# Rebuilding a minibinder against a thioredoxin domain-containing protein, one change at a time

The target is a thioredoxin domain-containing protein from bacteria, and the binder is a small helical protein of 68 residues.

Target sequence: MKALVLLGFLILNPLLFSQKIQSSLKFNRIDGRKISLDKYLSQGPVLINFWATWCGPCKKEMIHLDRLSKKYKNNGLNILSISIDTQRSLSEVKRYVRSKRYNFDVFIDPNQQIFKKLNGNIMPTNILIDRNGVIFWMHYGYIPGDEVTMESKILEVLNQ

Starting binder, the first template: QFESPEEYLRRLARDPELRRTMRRALRRGDDDAVRAFLSGPRDPEEAKAYHDYFERNRAEVRRLFLAQ

The two are predicted to dock like this:
Amino acid sequence: MKALVLLGFLILNPLLFSQKIQSSLKFNRIDGRKISLDKYLSQGPVLINFWATWCGPCKKEMIHLDRLSKKYKNNGLNILSISIDTQRSLSEVKRYVRSKRYNFDVFIDPNQQIFKKLNGNIMPTNILIDRNGVIFWMHYGYIPGDEVTMESKILEVLNQ
Amino acid sequence: QFESPEEYLRRLARDPELRRTMRRALRRGDDDAVRAFLSGPRDPEEAKAYHDYFERNRAEVRRLFLAQ
């Protein structure tokens, strides 16, 4: 009886247990290099953060992403910050990143192809991926204090 | 492009995760978070109509997301 109930639950909620991102997925780094996801996953879990220069909550969140990057880098965490700004705004993206000197890698997605592929919607979007490429946690939006839950999820995925 | 501010907001209100995100922003009175939510992936020029709709219809938007 318990096994039948468990199987029924798994059939009804298959996305909770099997969403995996292809490790061959490539990102366009802001300096022009293309880097595939597997290069980061070989080091540990990955937090993908989608932001834009026009997104106030994204910018508030990035301060905390800088802290988390510094704190967990030696545990294998990589934070990949991906701008969805259009090509027209690329110089603004570069200027902002240069002025902030954050301790995480910055990428561009000017046609939002990666954003759409990963089911991005509202800004910011955060996706925490374990070292096997499986989505561990996904979160839409940012309100001050949300970084506490984010850190809890990072610790959880690091202790797998 | 094809979706009015009203249609967009009703669609977001039907999605449990997006509804929860918007409810949290509205309850805190965090207008920056609300405007970012309304923007979605749109830059400020594209999002203007959605932001203007919110400014004109704050009570209606709150009722849409905060009502049971």

Every structure and every effect on binding described here came from a structure prediction model, so treat them as reasonable guesses, not laboratory measurements.

## 1. D32V

Step 1 replaced D32, on the binder's helix 3, with valine. Predicted effect on affinity, D32V: strongly detrimental. The template kept its aspartate.

In the template, D32 lay against the target's P57 and formed a salt bridge with the target's K60. With V32, the model no longer settled on a dependable placement for the binder. Valine has no charge to offer a lysine, so the loss of that pairing is a likely reason for the drop.

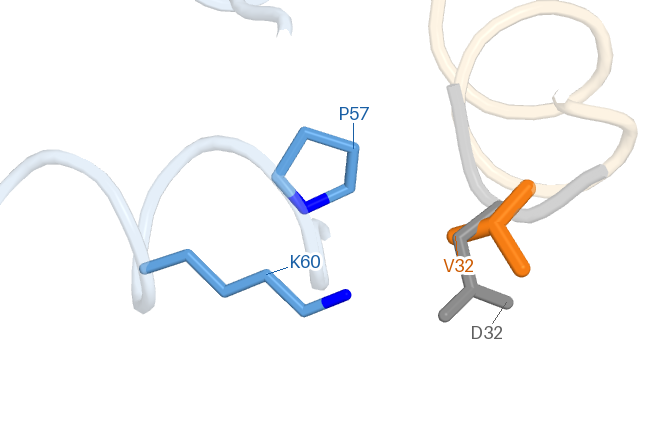
D32V beside the target's P57 and K60, with the old side chain in gray, the new one in orange and the target's residues in blue. Only one of the repeated predictions is pictured each time, with dashes for its possible hydrogen bonds; some don't hold up in repeat predictions, and the text doesn't count them.

## 2. E17M

Step 2 swapped the charged E17, on helix 2, for the nonpolar methionine. Predicted affinity after E17M stood about level with that of the template, which was left unchanged.

E17 had only a slight contact with the target's Y140. M17 lay more fully against that ring, as a flexible, greasy side chain can. The extra contact brought no clear predicted gain, perhaps because this position contributed little to begin with.

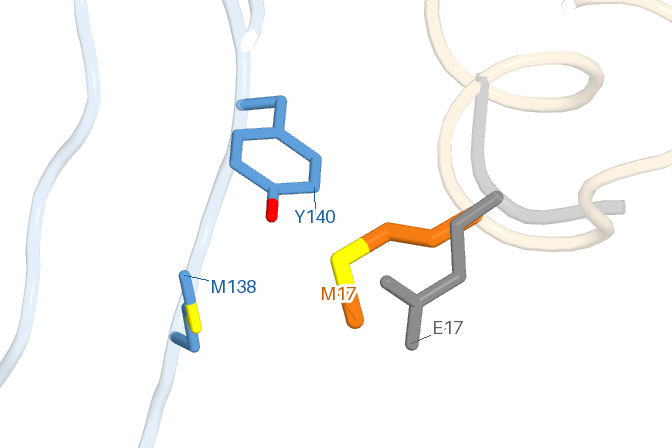
E17M, with the target's M138 and Y140.

## 3. F37I

Step 3 exchanged F37, on helix 3, for isoleucine. With F37I in place, the old template was predicted to be outperformed as a binder of the target. The gain was plain, and I37 was carried forward.

Both side chains rested on the same target residue, I122. The change kept the position nonpolar but traded a flat aromatic ring for a smaller, branched chain. The likeliest reading is that the smaller shape suits the space beside I122 better, although the list of contacts alone doesn't prove it.

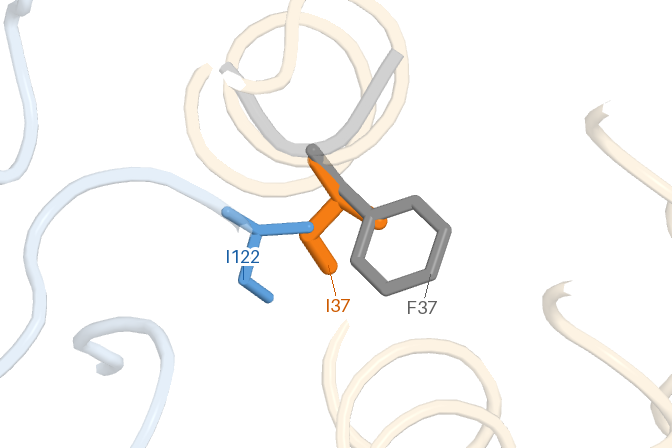
F37I against the target's I122.

## 4. T21V

Step 4 changed T21, in the middle of helix 2, to valine. In the event of T21V, the model suggested, affinity for the target would probably stay put. The template, now carrying I37, kept T21.

There, T21 made only light contact with the target's I122, Y140, G141 and I143. V21 settled more firmly against I122 and Y140. Valine is about the same size as threonine but lacks its hydroxyl, so the change tested polarity more than bulk, and polarity seemed to matter little here.

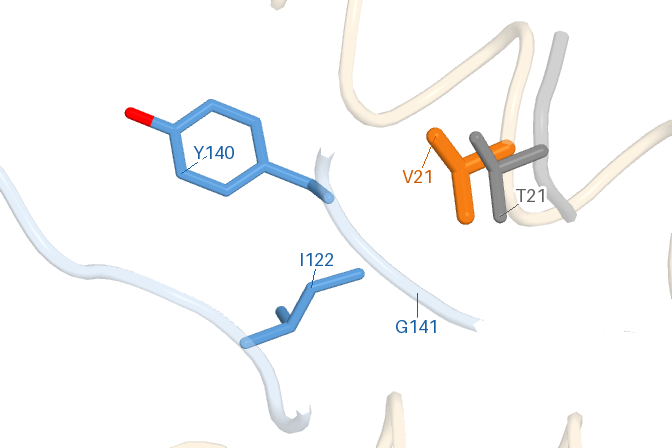
T21V, with the target's I122, Y140 and G141.

## 5. L18E

Step 5 put glutamate in place of L18, on helix 2. What happened to predicted binding with L18E was that it went down, and by a large margin. L18 stayed in the template.

L18 sat against three target residues, N121, I122 and Y140. With E18, the model gave no placement it could stand behind. A negative charge in place of a nonpolar side chain is probably a poor match for a patch that includes I122 and the ring of Y140.

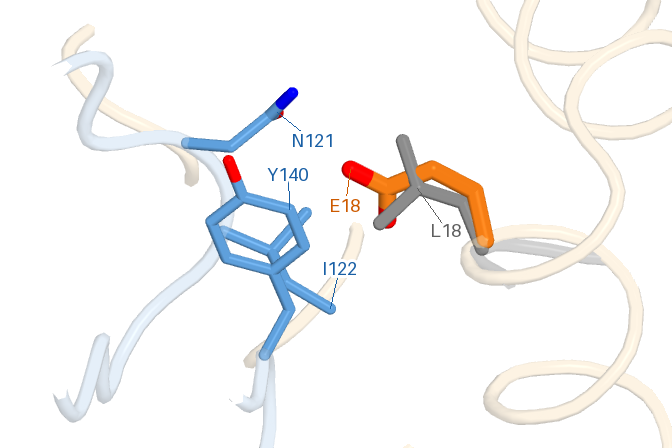
L18E laid onto the earlier design's pose, near the target's N121, I122 and Y140.

## 6. A36L

Step 6 enlarged A36, on helix 3, to leucine. Predicted effect on affinity, A36L: strongly detrimental. The template kept its alanine.

This is a useful case, because the contacts grew. A36 touched only the target's P57, while L36 reached W54, C55 and P57, and the binder's R11 picked up a hydrogen bond to the target's N121. More contact did not mean better predicted binding. One plausible reason is that leucine is too bulky for a place where the helix runs close to the target.

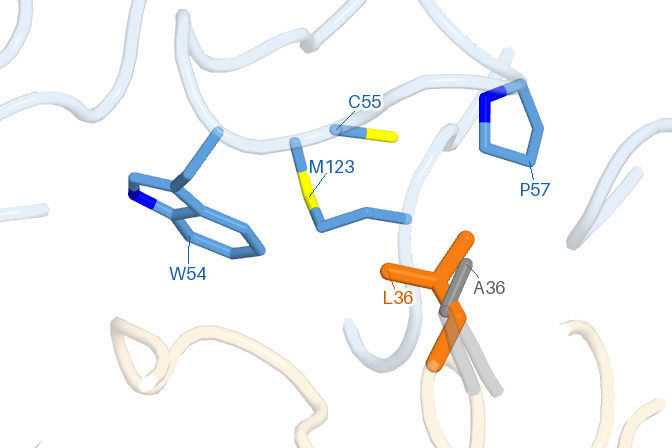
A36L, with the target's W54, C55, P57 and M123.

## 7. T21A

Step 7 returned to position 21 on helix 2, this time trimming threonine to alanine. Predicted affinity after T21A stood above that of the template, a plain improvement. A21 joined I37 in the new template.

The small A21 rested against the target's Y140, where T21 had made only light contacts. Elsewhere, the side chain of the binder's R28 gained a hydrogen bond to the backbone of the target's P144, and the binder's D30 came to lie against I143. Valine, similar in size to threonine, had made little difference here, so reduced bulk is a reasonable explanation for alanine's advantage.

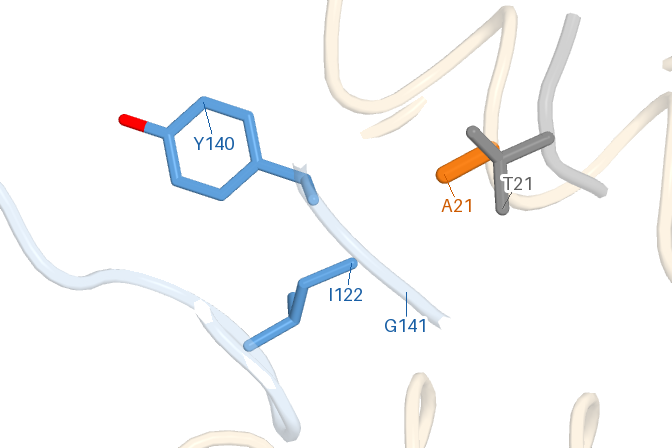
T21A, with the target's I122, Y140 and G141.

## 8. A33D

Step 8 introduced an aspartate at A33, on helix 3. If A33D went ahead, the template was predicted to remain much the better binder of the target. A33 was retained.

A33 only grazed the target's P57, Y142 and I143. With D33, the model lost its confident placement of the binder. Those neighbors are largely nonpolar, and a negative charge set among them would probably be unwelcome, even at a position that had made little contact.

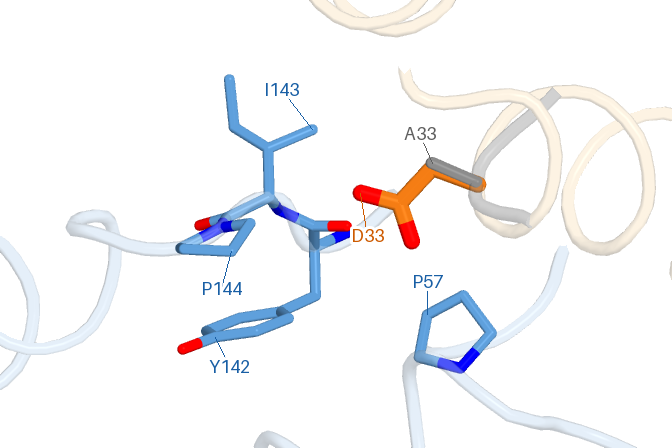
A33D laid onto the earlier design's pose, near the target's P57, Y142, I143 and P144.

## 9. R24T

Step 9 shortened R24, on helix 2, to threonine. In the event of R24T, predicted affinity for the target would probably decrease, and sharply. The template held on to its arginine.

R24 did two jobs: it lay along the target's I143 and formed a salt bridge with D146. T24 is shorter and uncharged, and no reliable placement came with it. Losing the positive charge opposite D146 is the most likely cause.

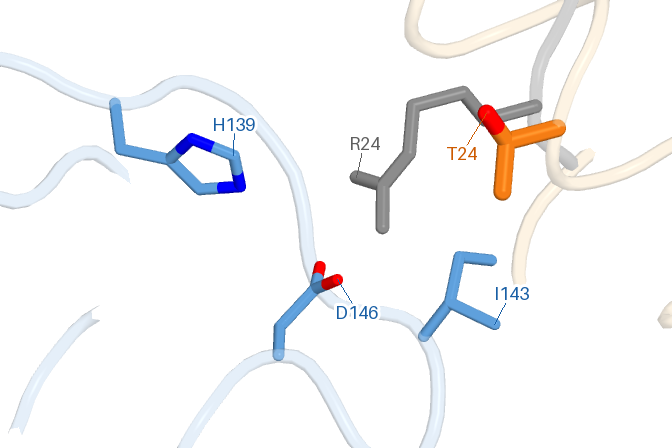
R24T, with the target's H139, I143 and D146.

## 10. R42K

Step 10 replaced R42, in the loop before helix 4, with lysine. What happened to predicted binding with R42K was that it went down, again by a lot. R42 stayed.

This result is hard to explain. The contact R42 made was a hydrogen bond from its own backbone to the target's W54, and lysine has the same backbone and the same positive charge. Even so, the model found no dependable pose for K42. The contacts offer no reason.

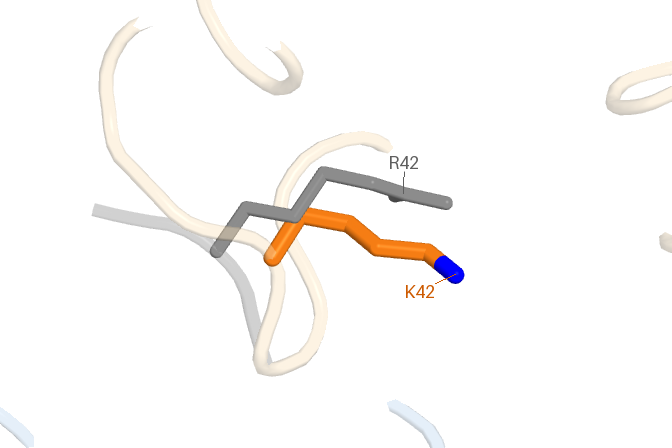
R42K laid onto the earlier design's pose, with no target residue close enough to be drawn.

## 11. I37V

Step 11 trimmed I37, on helix 3, to valine. Predicted effect on affinity, I37V: strongly detrimental. The template kept isoleucine.

V37 still lay against the target's I122, but contacts disappeared elsewhere: A21 with Y140, D30 with I143, and the salt bridge between D32 and K60. Valine is slightly smaller than isoleucine, so it may fill the space beside I122 less well. That would be a small cause for a large predicted effect, so the explanation is tentative.

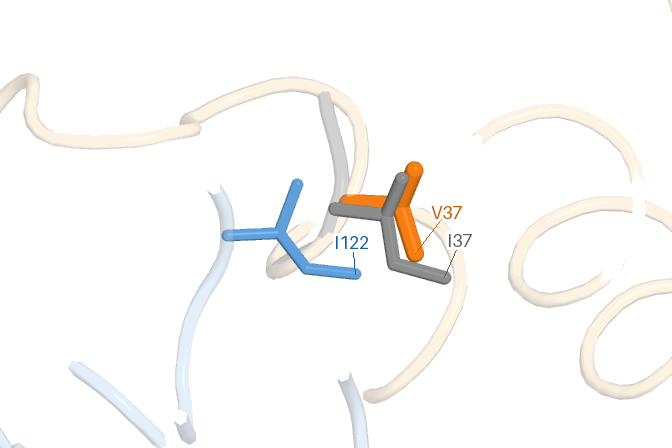
I37V against the target's I122.

## 12. R20K

Step 12 changed R20, on helix 2, to lysine. Predicted affinity after R20K stood about level with that of the template, which went forward unaltered.

R20 had only brushed the target's H139, and K20 made no lasting contact with the target at all. The binder's D30 also lost its contact with I143. The charge was the same before and after, and a side chain so little involved probably had little to lose.

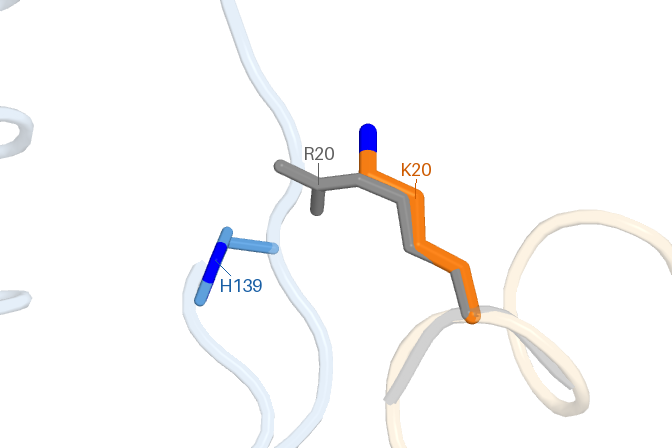
R20K, with the target's H139.

## 13. L18K

Step 13 came back to position 18 on helix 2, now with lysine. If L18K went ahead, the template was predicted to be roughly matched as a binder of the target. With no clear gain, L18 stayed.

K18 kept the contacts with N121, I122 and Y140 and added a hydrogen bond to N121. Three other binder residues also gained contacts: Y8 through a side-chain hydrogen bond to the backbone of N121, L12 against I122, and P41 against N121. Lysine's long carbon chain can lie on nonpolar neighbors while its charged end stays near polar ones, which may be why it was tolerated where glutamate was not.

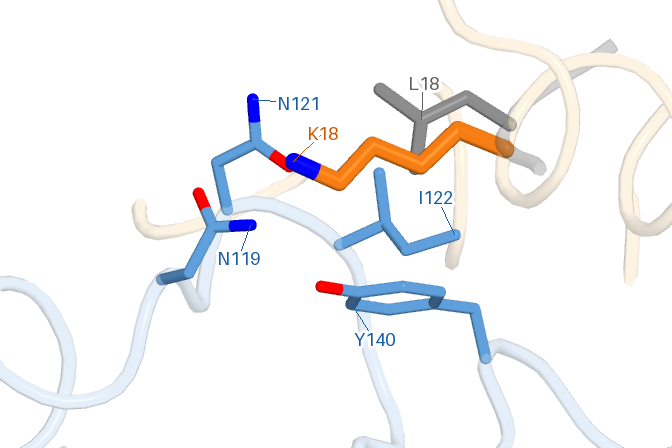
L18K, with the target's N119, N121, I122 and Y140.

## 14. D43E

Step 14 lengthened D43, in the loop before helix 4, to glutamate. In the event of D43E, predicted affinity for the target would probably stay put. D43 remained in the template.

D43 lay against the target's W54. E43 turned instead to T86, touching it and forming hydrogen bonds with both its side chain and its backbone. The negative charge was preserved, and one set of contacts seems to have been exchanged for another of similar worth.

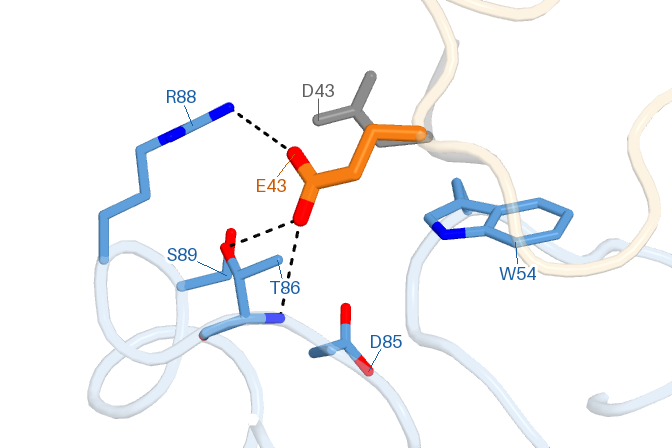
D43E, with the target's W54, D85, T86, R88 and S89.

## 15. P41G

Step 15 replaced P41, in the same loop, with glycine. What happened to predicted binding with P41G was that it went up, by a plain margin. G41 joined I37 and A21 in the template.

The hydrogen bond from the backbone of residue 41 to the target's Q112 was there before and after. Since that contact didn't change, the gain must come from something else. Glycine is smaller and far more flexible than proline, which may let the loop settle more comfortably, but this is only an inference.

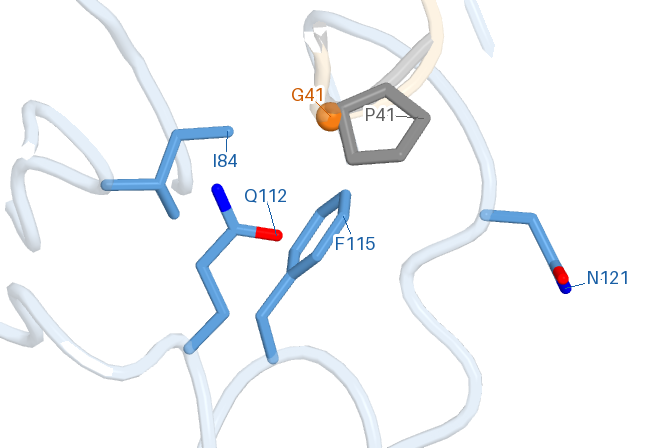
P41G, with the target's I84, Q112, F115 and N121.

## 16. L18Y

Step 16 tested tyrosine at L18, on helix 2. Predicted effect on affinity, L18Y: strongly detrimental. Leucine was kept.

L18 was still lying against N121, I122 and Y140. With Y18, the model could not place the binder with confidence. An aromatic ring is much bulkier than leucine's side chain, and there may be no room for it here.

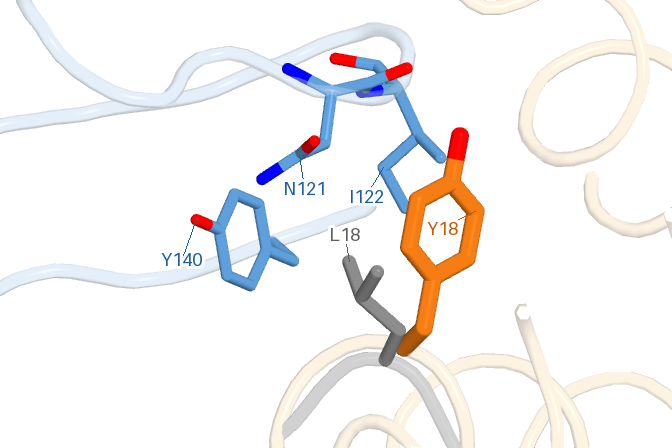
L18Y laid onto the earlier design's pose, near the target's N121, I122 and Y140.

## 17. I37M

Step 17 exchanged I37, on helix 3, for methionine. Predicted affinity after I37M stood about level with that of the template, so isoleucine stayed.

Both side chains rested on the target's I122. Methionine is nonpolar and flexible, and close to isoleucine in size, which probably explains why it could stand in without much effect.

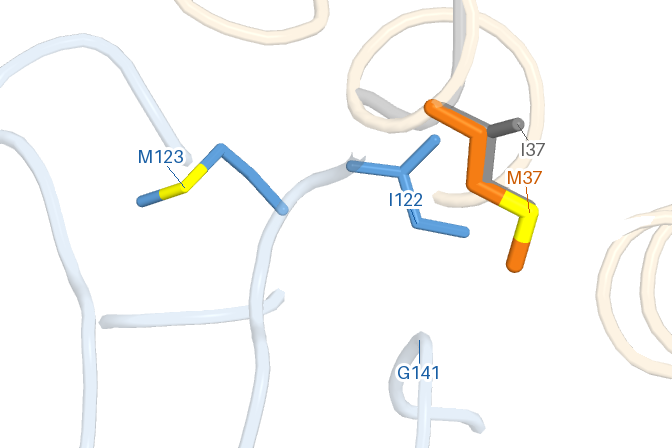
I37M, with the target's I122, M123 and G141.

## The final design

The best design overall carried three changes, T21A, F37I and P41G, and was predicted to bind far better than the starting binder.

Final binder sequence: QFESPEEYLRRLARDPELRRAMRRALRRGDDDAVRAILSGGRDPEEAKAYHDYFERNRAEVRRLFLAQ

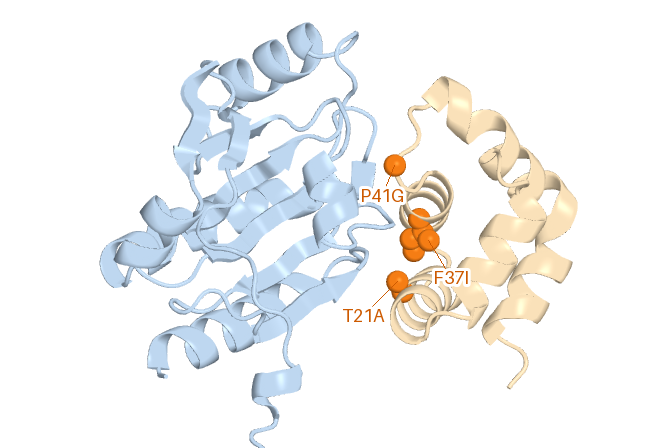
The whole final complex, with the target in pale blue, the binder in pale orange and the side chains that differ from the start shown as orange spheres.

## What this target wants from a binder

The predictions favor a binder whose helix 2 lies along the target's N121, I122 and Y140 with modest side chains. At position 18, leucine served well and lysine about equally, while glutamate and tyrosine were strongly disfavored. At position 21, small was best: alanine beat threonine, and valine offered no gain.

Farther along helix 2, position 24 calls for a positive charge. R24 paired with D146 and lay on I143 in the final model, and threonine could not replace it.

On helix 3, position 37 needs a nonpolar side chain of the right size for I122. Isoleucine and methionine came out level, phenylalanine was worse than isoleucine, and valine was much worse. Positions 33 and 36 favored alanine, with a charge disfavored at the first and added bulk at the second. Aspartate was much preferred to valine at position 32, although the final model shows it touching P57 without the salt bridge to K60.

In the loop before helix 4, glycine was favored at position 41, where the backbone bonds to Q112. An acid suits position 43, where D43 paired with R88 in the final model and glutamate did about as well. Arginine is the safer choice at position 42, for reasons the contacts don't reveal. Positions 17 and 20 tolerated the one change tried at each.

The broadest lesson is to avoid judging a change by contacts alone. A36L gained several and was still predicted to bind far worse, while P41G improved the prediction with its main contact unchanged.